User: The target is the DnaB-like helicase N-terminal domain-containing protein from Acinetobacter guillouiae.

Target sequence: MIELFSIPVEQAILSTVIGTDQGMDEYIEQIDSSDFYAAQHQIIWTHVKSQFVKGEAYDQVMIWELIRANAVEVNAVDEKFILNLMGCYCPH

Starting minibinder: SSREMLRLFRDPIKKHENGERMLVKIAKESREEYGDEELYEEAVEILREMGVSEEEIEELLAA

Co-folded model of the target and the binder:
Amino acid sequence: MIELFSIPVEQAILSTVIGTDQGMDEYIEQIDSSDFYAAQHQIIWTHVKSQFVKGEAYDQVMIWELIRANAVEVNAVDEKFILNLMGCYCPH
Amino acid sequence: SSREMLRLFRDPIKKHENGERMLVKIAKESREEYGDEELYEEAVEILREMGVSEEEIEELLAA
């Protein structure tokens, strides 16, 4: 079977991980950035994975701080992208 | 694969405060945007496990 991608699945995973502050270790270990189709999602996951390995925070605030400090990444993933990722799955 | 990733994360997603909304979006787009019936069925099954009735699922997917 040819493997299909789903942007909303990727969004749900990212939102869950960076919106939760604990209990994600075993899930993070099993996924690499190359498992994501969207380049923006790969950027975010690379930071999540790096922070996880270092034992440092990977919440949405920290992930945004890491991206904004990188002139190349901030062109692909701006603050609106992060807020929309979190807002698309948050009730108002 | 997205289906494997959804299976891996089903429990955390079910417990997430926005889990229902995320699963509804996954189900809608799986069928409408990607043509992935197996992913659609997986997302709907998770909604059933959360206690969402078939009628409510149909209403959510129609919105």

Advisor: All structures and binding changes discussed here are computed predictions, not experimental observations.

User: What does S1R+M22Y do to the binder?

Advisor: Predicted affinity decreases, so the starting design stays. Binder S1 hydrogen-bonds to target E3, whereas R1 turns to the target's Q30 backbone and D35. Y22 keeps methionine's contacts with target A12 and Y89 and adds S15, but binder Y34 loses its hydrogen bond to the target's I7 backbone. The new contacts may not repay those lost.

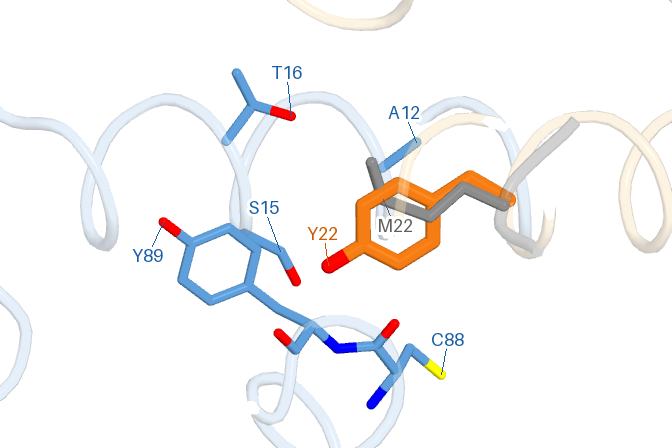
M22Y near target A12, S15 and Y89, with the old side chain gray, the new one orange and target residues blue. Here and below, any dashes link polar atoms that lie close in one sampled model; some don't hold up in repeat predictions, and the text doesn't count them.

User: What about S2A+R3L?

Advisor: This mutant ranks better and becomes the best design so far. In the binder's first helix, S2 hydrogen-bonds to the target's S6 backbone; A2 instead bonds backbone to backbone with target L4, still lying against F5 and S6. Binder M5 also gains target F36, and binder I13 gains target A12. Alanine may fit this target loop better, though R3L could contribute despite neither residue making a lasting contact.

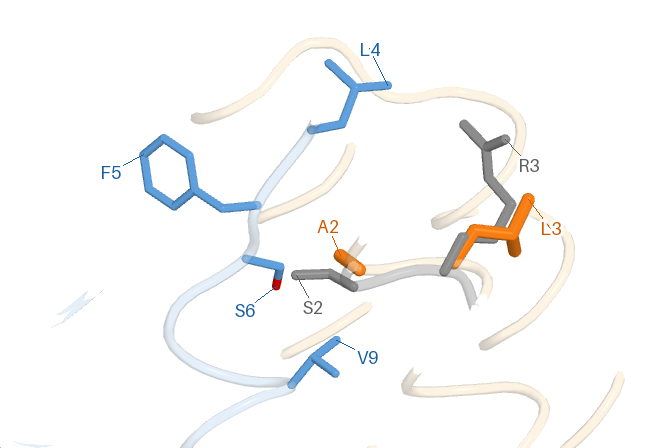
S2A+R3L, shown with target L4, F5, S6 and V9.

User: How does A2V+M5I+F9W fare on that design?

Advisor: It is expected to be a much weaker binder. V2 lacks the backbone bond to target L4, and I5 keeps target I13 but loses D35 and F36. W9 reaches more of the target, adding T16, M24 and W45, yet binder L8 leaves target Y27 and Q30. The bulkier or branched side chains may unseat the first helix.

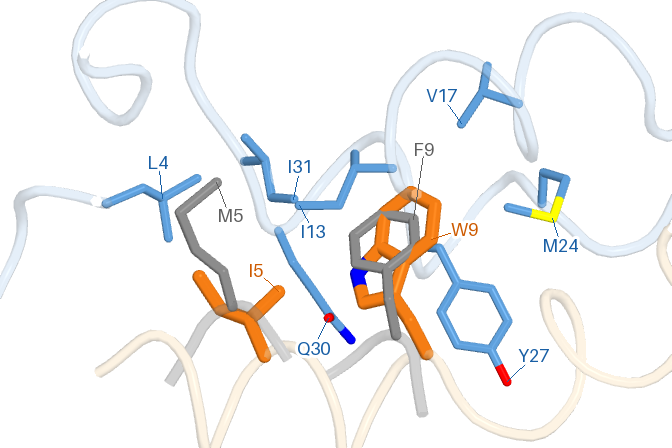
F9W and M5I among target I13, V17, M24, Y27 and I31.

User: And L8S+P12Y?

Advisor: Predicted affinity is about unchanged, and the swaps are not kept. Binder L8 rests against target Y27, Q30 and I31, while S8 only grazes Y27. Y12 meets target M24 and Y27 as proline does. Binder F9 shifts from target V17 and I31 toward A12, T16 and M24, perhaps offsetting the lost packing.

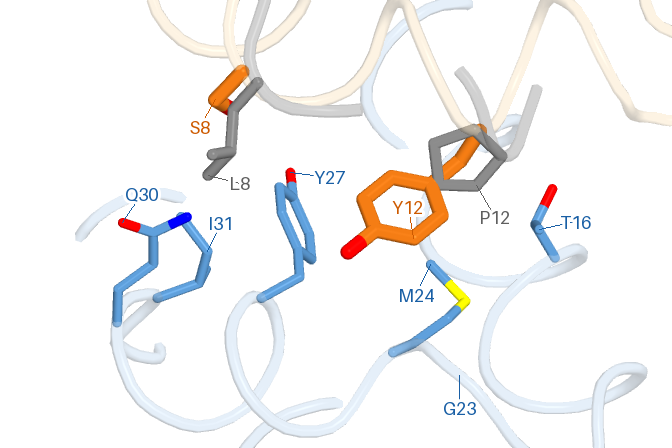
L8S+P12Y beside target M24, Y27, Q30 and I31.

User: What happens with A2W+P12L?

Advisor: It comes out far behind in the prediction. Binder A2 normally sits against target L4, F5 and S6, and P12 against target M24 and Y27, but the mutant has no reliable placement. Tryptophan may be too large beside the target loop, though P12L could also matter.

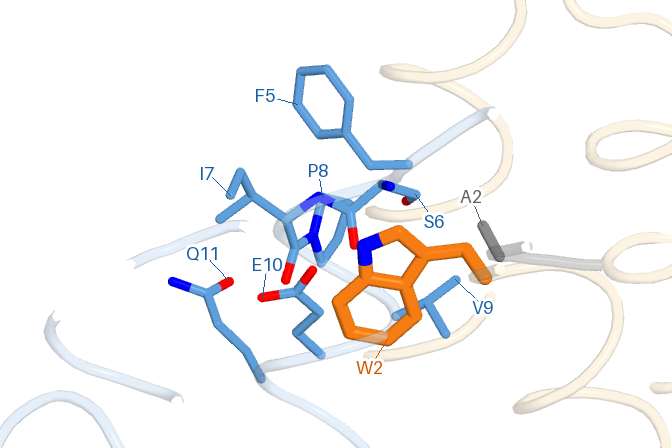
A2W laid onto the earlier design's pose, near target F5, S6 and V9.

User: What does A2H+M5W give?

Advisor: These swaps are expected to reduce affinity sharply. They enlarge both binder A2, beside the target loop, and M5, which meets target I13, D35 and F36. Crowding is plausible, but the modelled complex is too uncertain to show new contacts.

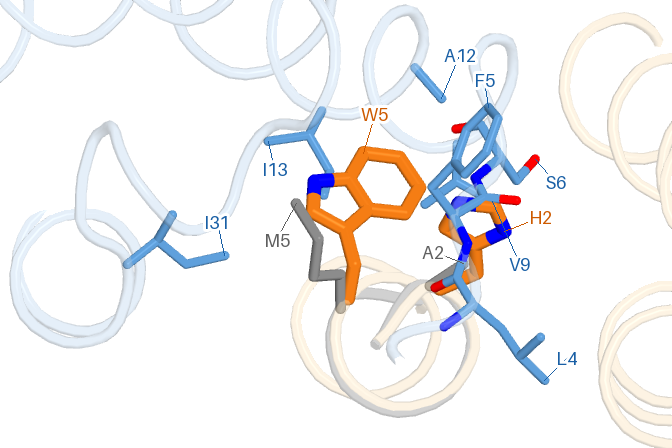
A2H+M5W overlaid on the earlier design's pose, with target L4, F5, I13 and I31.

User: How about L6A+I26L?

Advisor: It ranks far worse. Binder L6 and I26 approach target V9 from different helices, and I26 also touches target P8. Shortening one and reshaping the other could loosen this nonpolar cluster, although no dependable pose supports that reading.

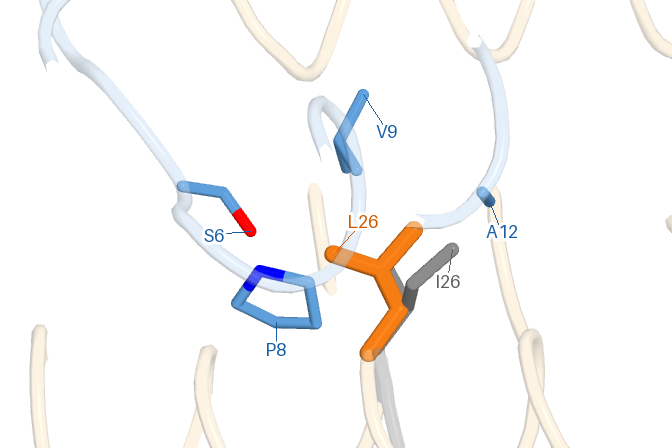
I26L placed on the earlier design's pose, beside target P8, V9 and A12.

User: Where does A2S+H16I+M22A land?

Advisor: It comes out behind in the prediction. S2 trades the backbone bond with target L4 for its original bond to S6. I16 touches target T16 as histidine does, while A22 loses target Y89 and scarcely reaches A12. Binder Y34 also loses its bond to target I7. The contacts point toward positions 2 and 22 without separating them.

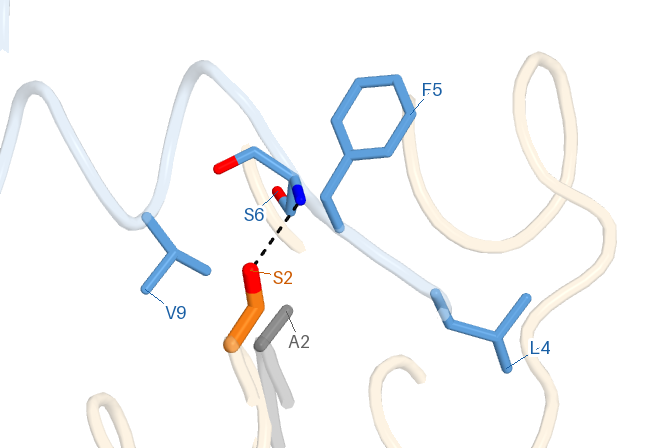
A2S next to target L4, F5, S6 and V9.

User: What is the effect of F9V+D36L?

Advisor: It ranks about level, so the best design so far stays. Valine at binder position 9 retains target I13 and Y27 but gives up V17 and I31. L36 settles against target L4, which aspartate only brushes. Either the aromatic ring is dispensable or the added loop contact compensates for it.

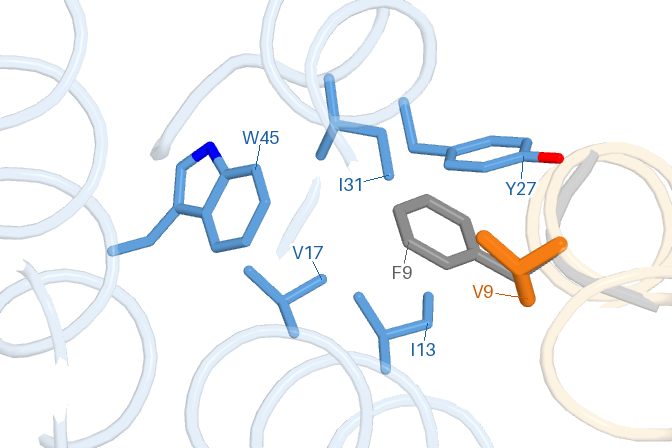
F9V facing target I13, V17, Y27 and I31.

User: And I13M+I26V?

Advisor: Predicted affinity decreases. Binder position 13 still contacts target A12, and position 26 still contacts target P8 and V9. With the partners unchanged, the contacts do not explain the drop.

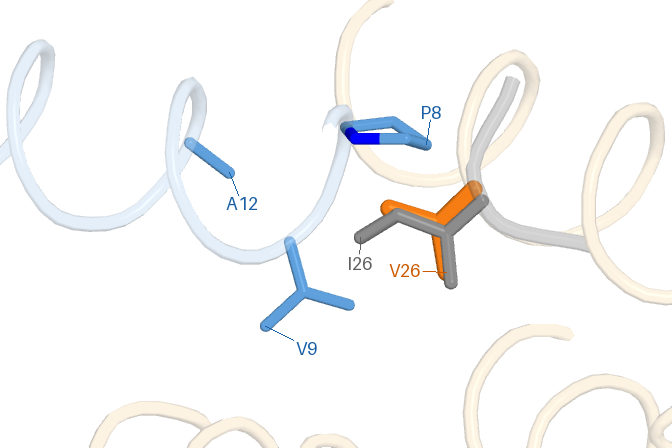
I26V alongside target P8, V9 and A12.

User: How does L8Y+I26Q compare?

Advisor: This mutant is expected to be a far weaker binder, and its placement is uncertain. Glutamine puts a polar amide where binder I26 covers the target's nonpolar P8 and V9, probably a poor match. Tyrosine might also fit less well than binder L8 against target Y27, Q30 and I31.

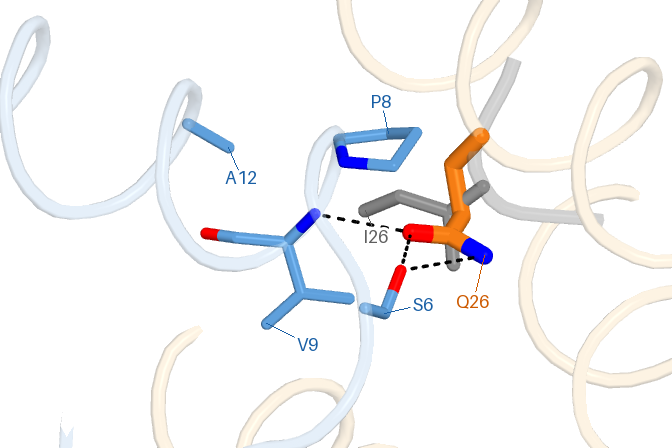
I26Q with target S6, P8, V9 and A12.

User: What about E4R+K25V+E33V?

Advisor: Predicted affinity increases, making this the best design so far. Binder E4 has no stable target partner, whereas R4 forms a salt bridge with target D35 and a hydrogen bond to the Q30 backbone. V25 keeps lysine's contact with target P8 but loses its bond to Q11, and position 33 makes no lasting contact either way. A positive charge near target D35 is the likeliest benefit, though no mutant isolates it.

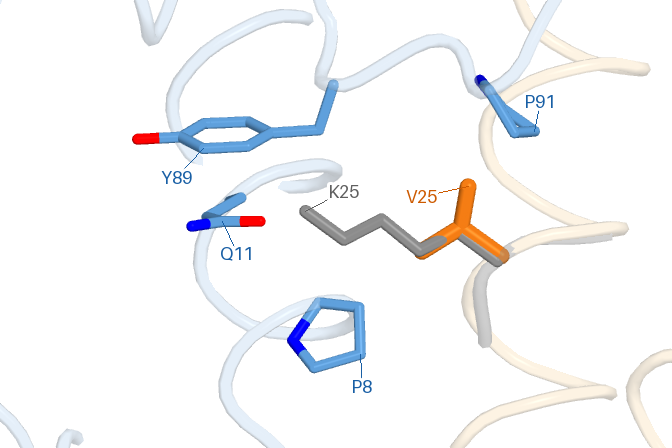
K25V near target P8, Q11, Y89 and P91.

User: From there, what does F9R+I26L do?

Advisor: It ranks much worse, with no trustworthy pose. Binder F9 occupies a hydrophobic patch of target I13, V17, Y27 and I31, where burying arginine's charge would probably be costly. I26L, which alters the side chain over target P8 and V9, also appears in an earlier steep decline and may share responsibility.

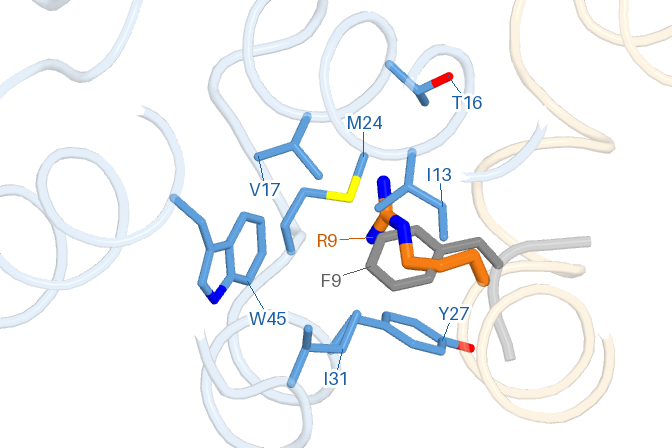
F9R amid target I13, V17, Y27 and I31.

User: How does D11I+D36E turn out?

Advisor: Predicted affinity falls steeply. Binder D11 only skims target Y27, and D36 hardly reaches target L4. The mutant cannot be placed with confidence, and such marginal contacts leave the large loss unexplained.

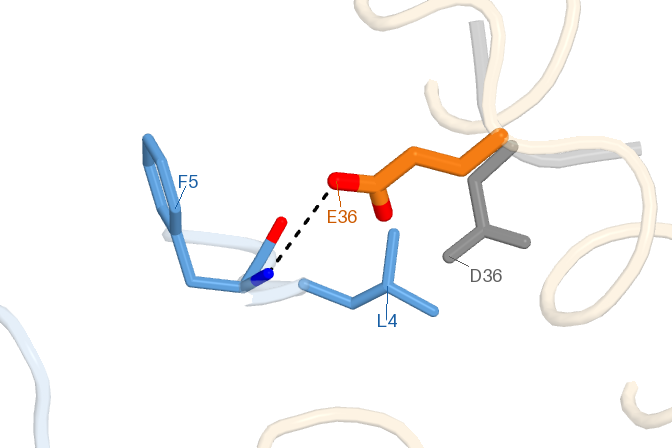
D36E beside target L4 and F5.

User: And A2K+M22A?

Advisor: The pair is expected to reduce affinity greatly. Lysine brings a long, charged side chain to where binder A2 nestles against target L4, F5 and S6, while M22A trims the side chain touching target A12. Either could hurt, and the new contacts cannot be reliably modelled.

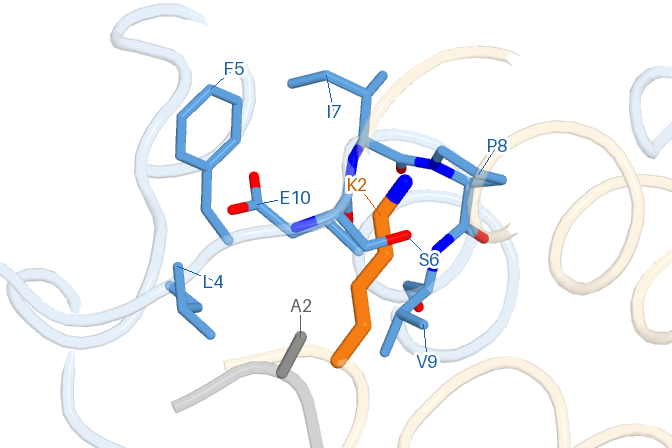
A2K superimposed on the earlier design's pose, near target L4, F5 and S6.

User: What comes of L6V+E29L?

Advisor: It falls far behind in the prediction. V6 keeps leucine's contact with target V9, but L29 largely loses glutamate's contact with target P8. Binder A2 also loses target F5 and its bond to L4, and R4 loses its bond to target Q30. This suggests that the start of the first helix shifts.

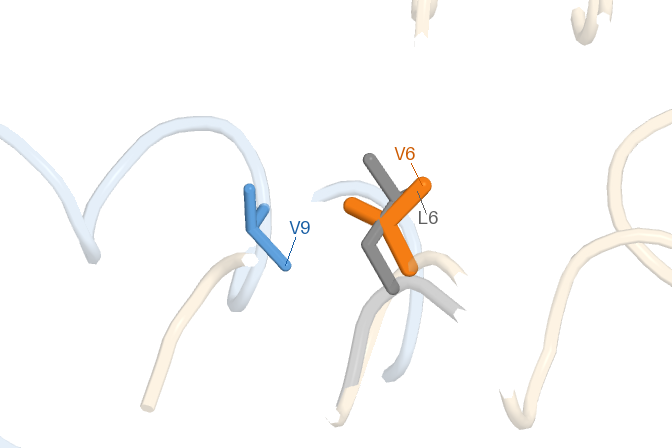
L6V next to target V9.

User: What does F9L+D36N do?

Advisor: It is expected to be a stronger binder and becomes the best design so far. L9 keeps target I13 and Y27 while giving up V17 and I31; N36, like aspartate, only brushes target L4. Binder A2 gains target V9 as binder L6 loses it, M5 exchanges target F36 for I31, and binder I13 gains target T16. The smaller leucine may let the helix settle more favorably, though removing the charge at position 36 could also help.

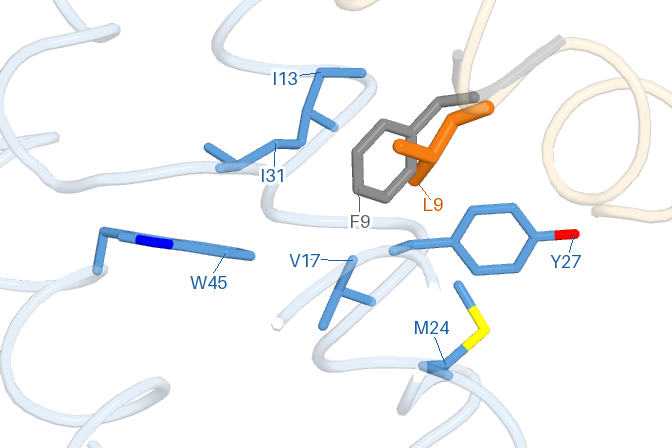
F9L among target I13, V17, Y27 and I31.

User: Which design is best overall?

Advisor: The one carrying S2A+R3L+E4R+F9L+K25V+E33V+D36N. It ranks far better than the start, and its interface is predicted with confidence.

Final sequence: SALRMLRLLRDPIKKHENGERMLVVIAKESREVYGNEELYEEAVEILREMGVSEEEIEELLAA

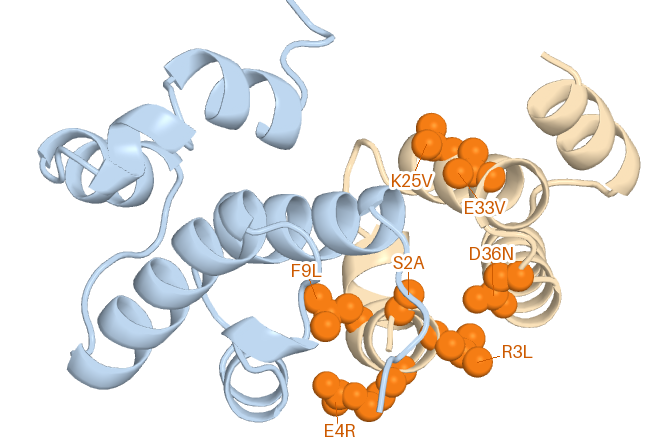
The whole final complex, with the target pale blue, the binder pale orange and side chains that differ from the start as orange spheres.

User: What does this target want from a binder?

Advisor: The predictions favor a nonpolar face on the first helix, where binder M5, L8, L9, P12 and I13 cover target I13, T16, M24, Y27 and I31. Position 9 appears to suit leucine and tolerate phenylalanine or valine. Near the helix's start, they favor a small residue at position 2, with alanine's backbone bonding to target L4, and arginine at position 4 to pair with target D35.

On the second helix, binder V25, I26 and E29 gather around target P8, M22 covers target A12, and Y34 bonds to the target's I7 backbone. The predictions favor keeping isoleucine at 26, methionine at 5 and 22, and leucine at 6, since every mutant changing them ranks worse. Because swaps always come in combination, these preferences are inferences. With that limit, the predictions favor avoiding anything larger than serine at position 2, tryptophan or arginine at 9, and a polar or reshaped side chain at 26.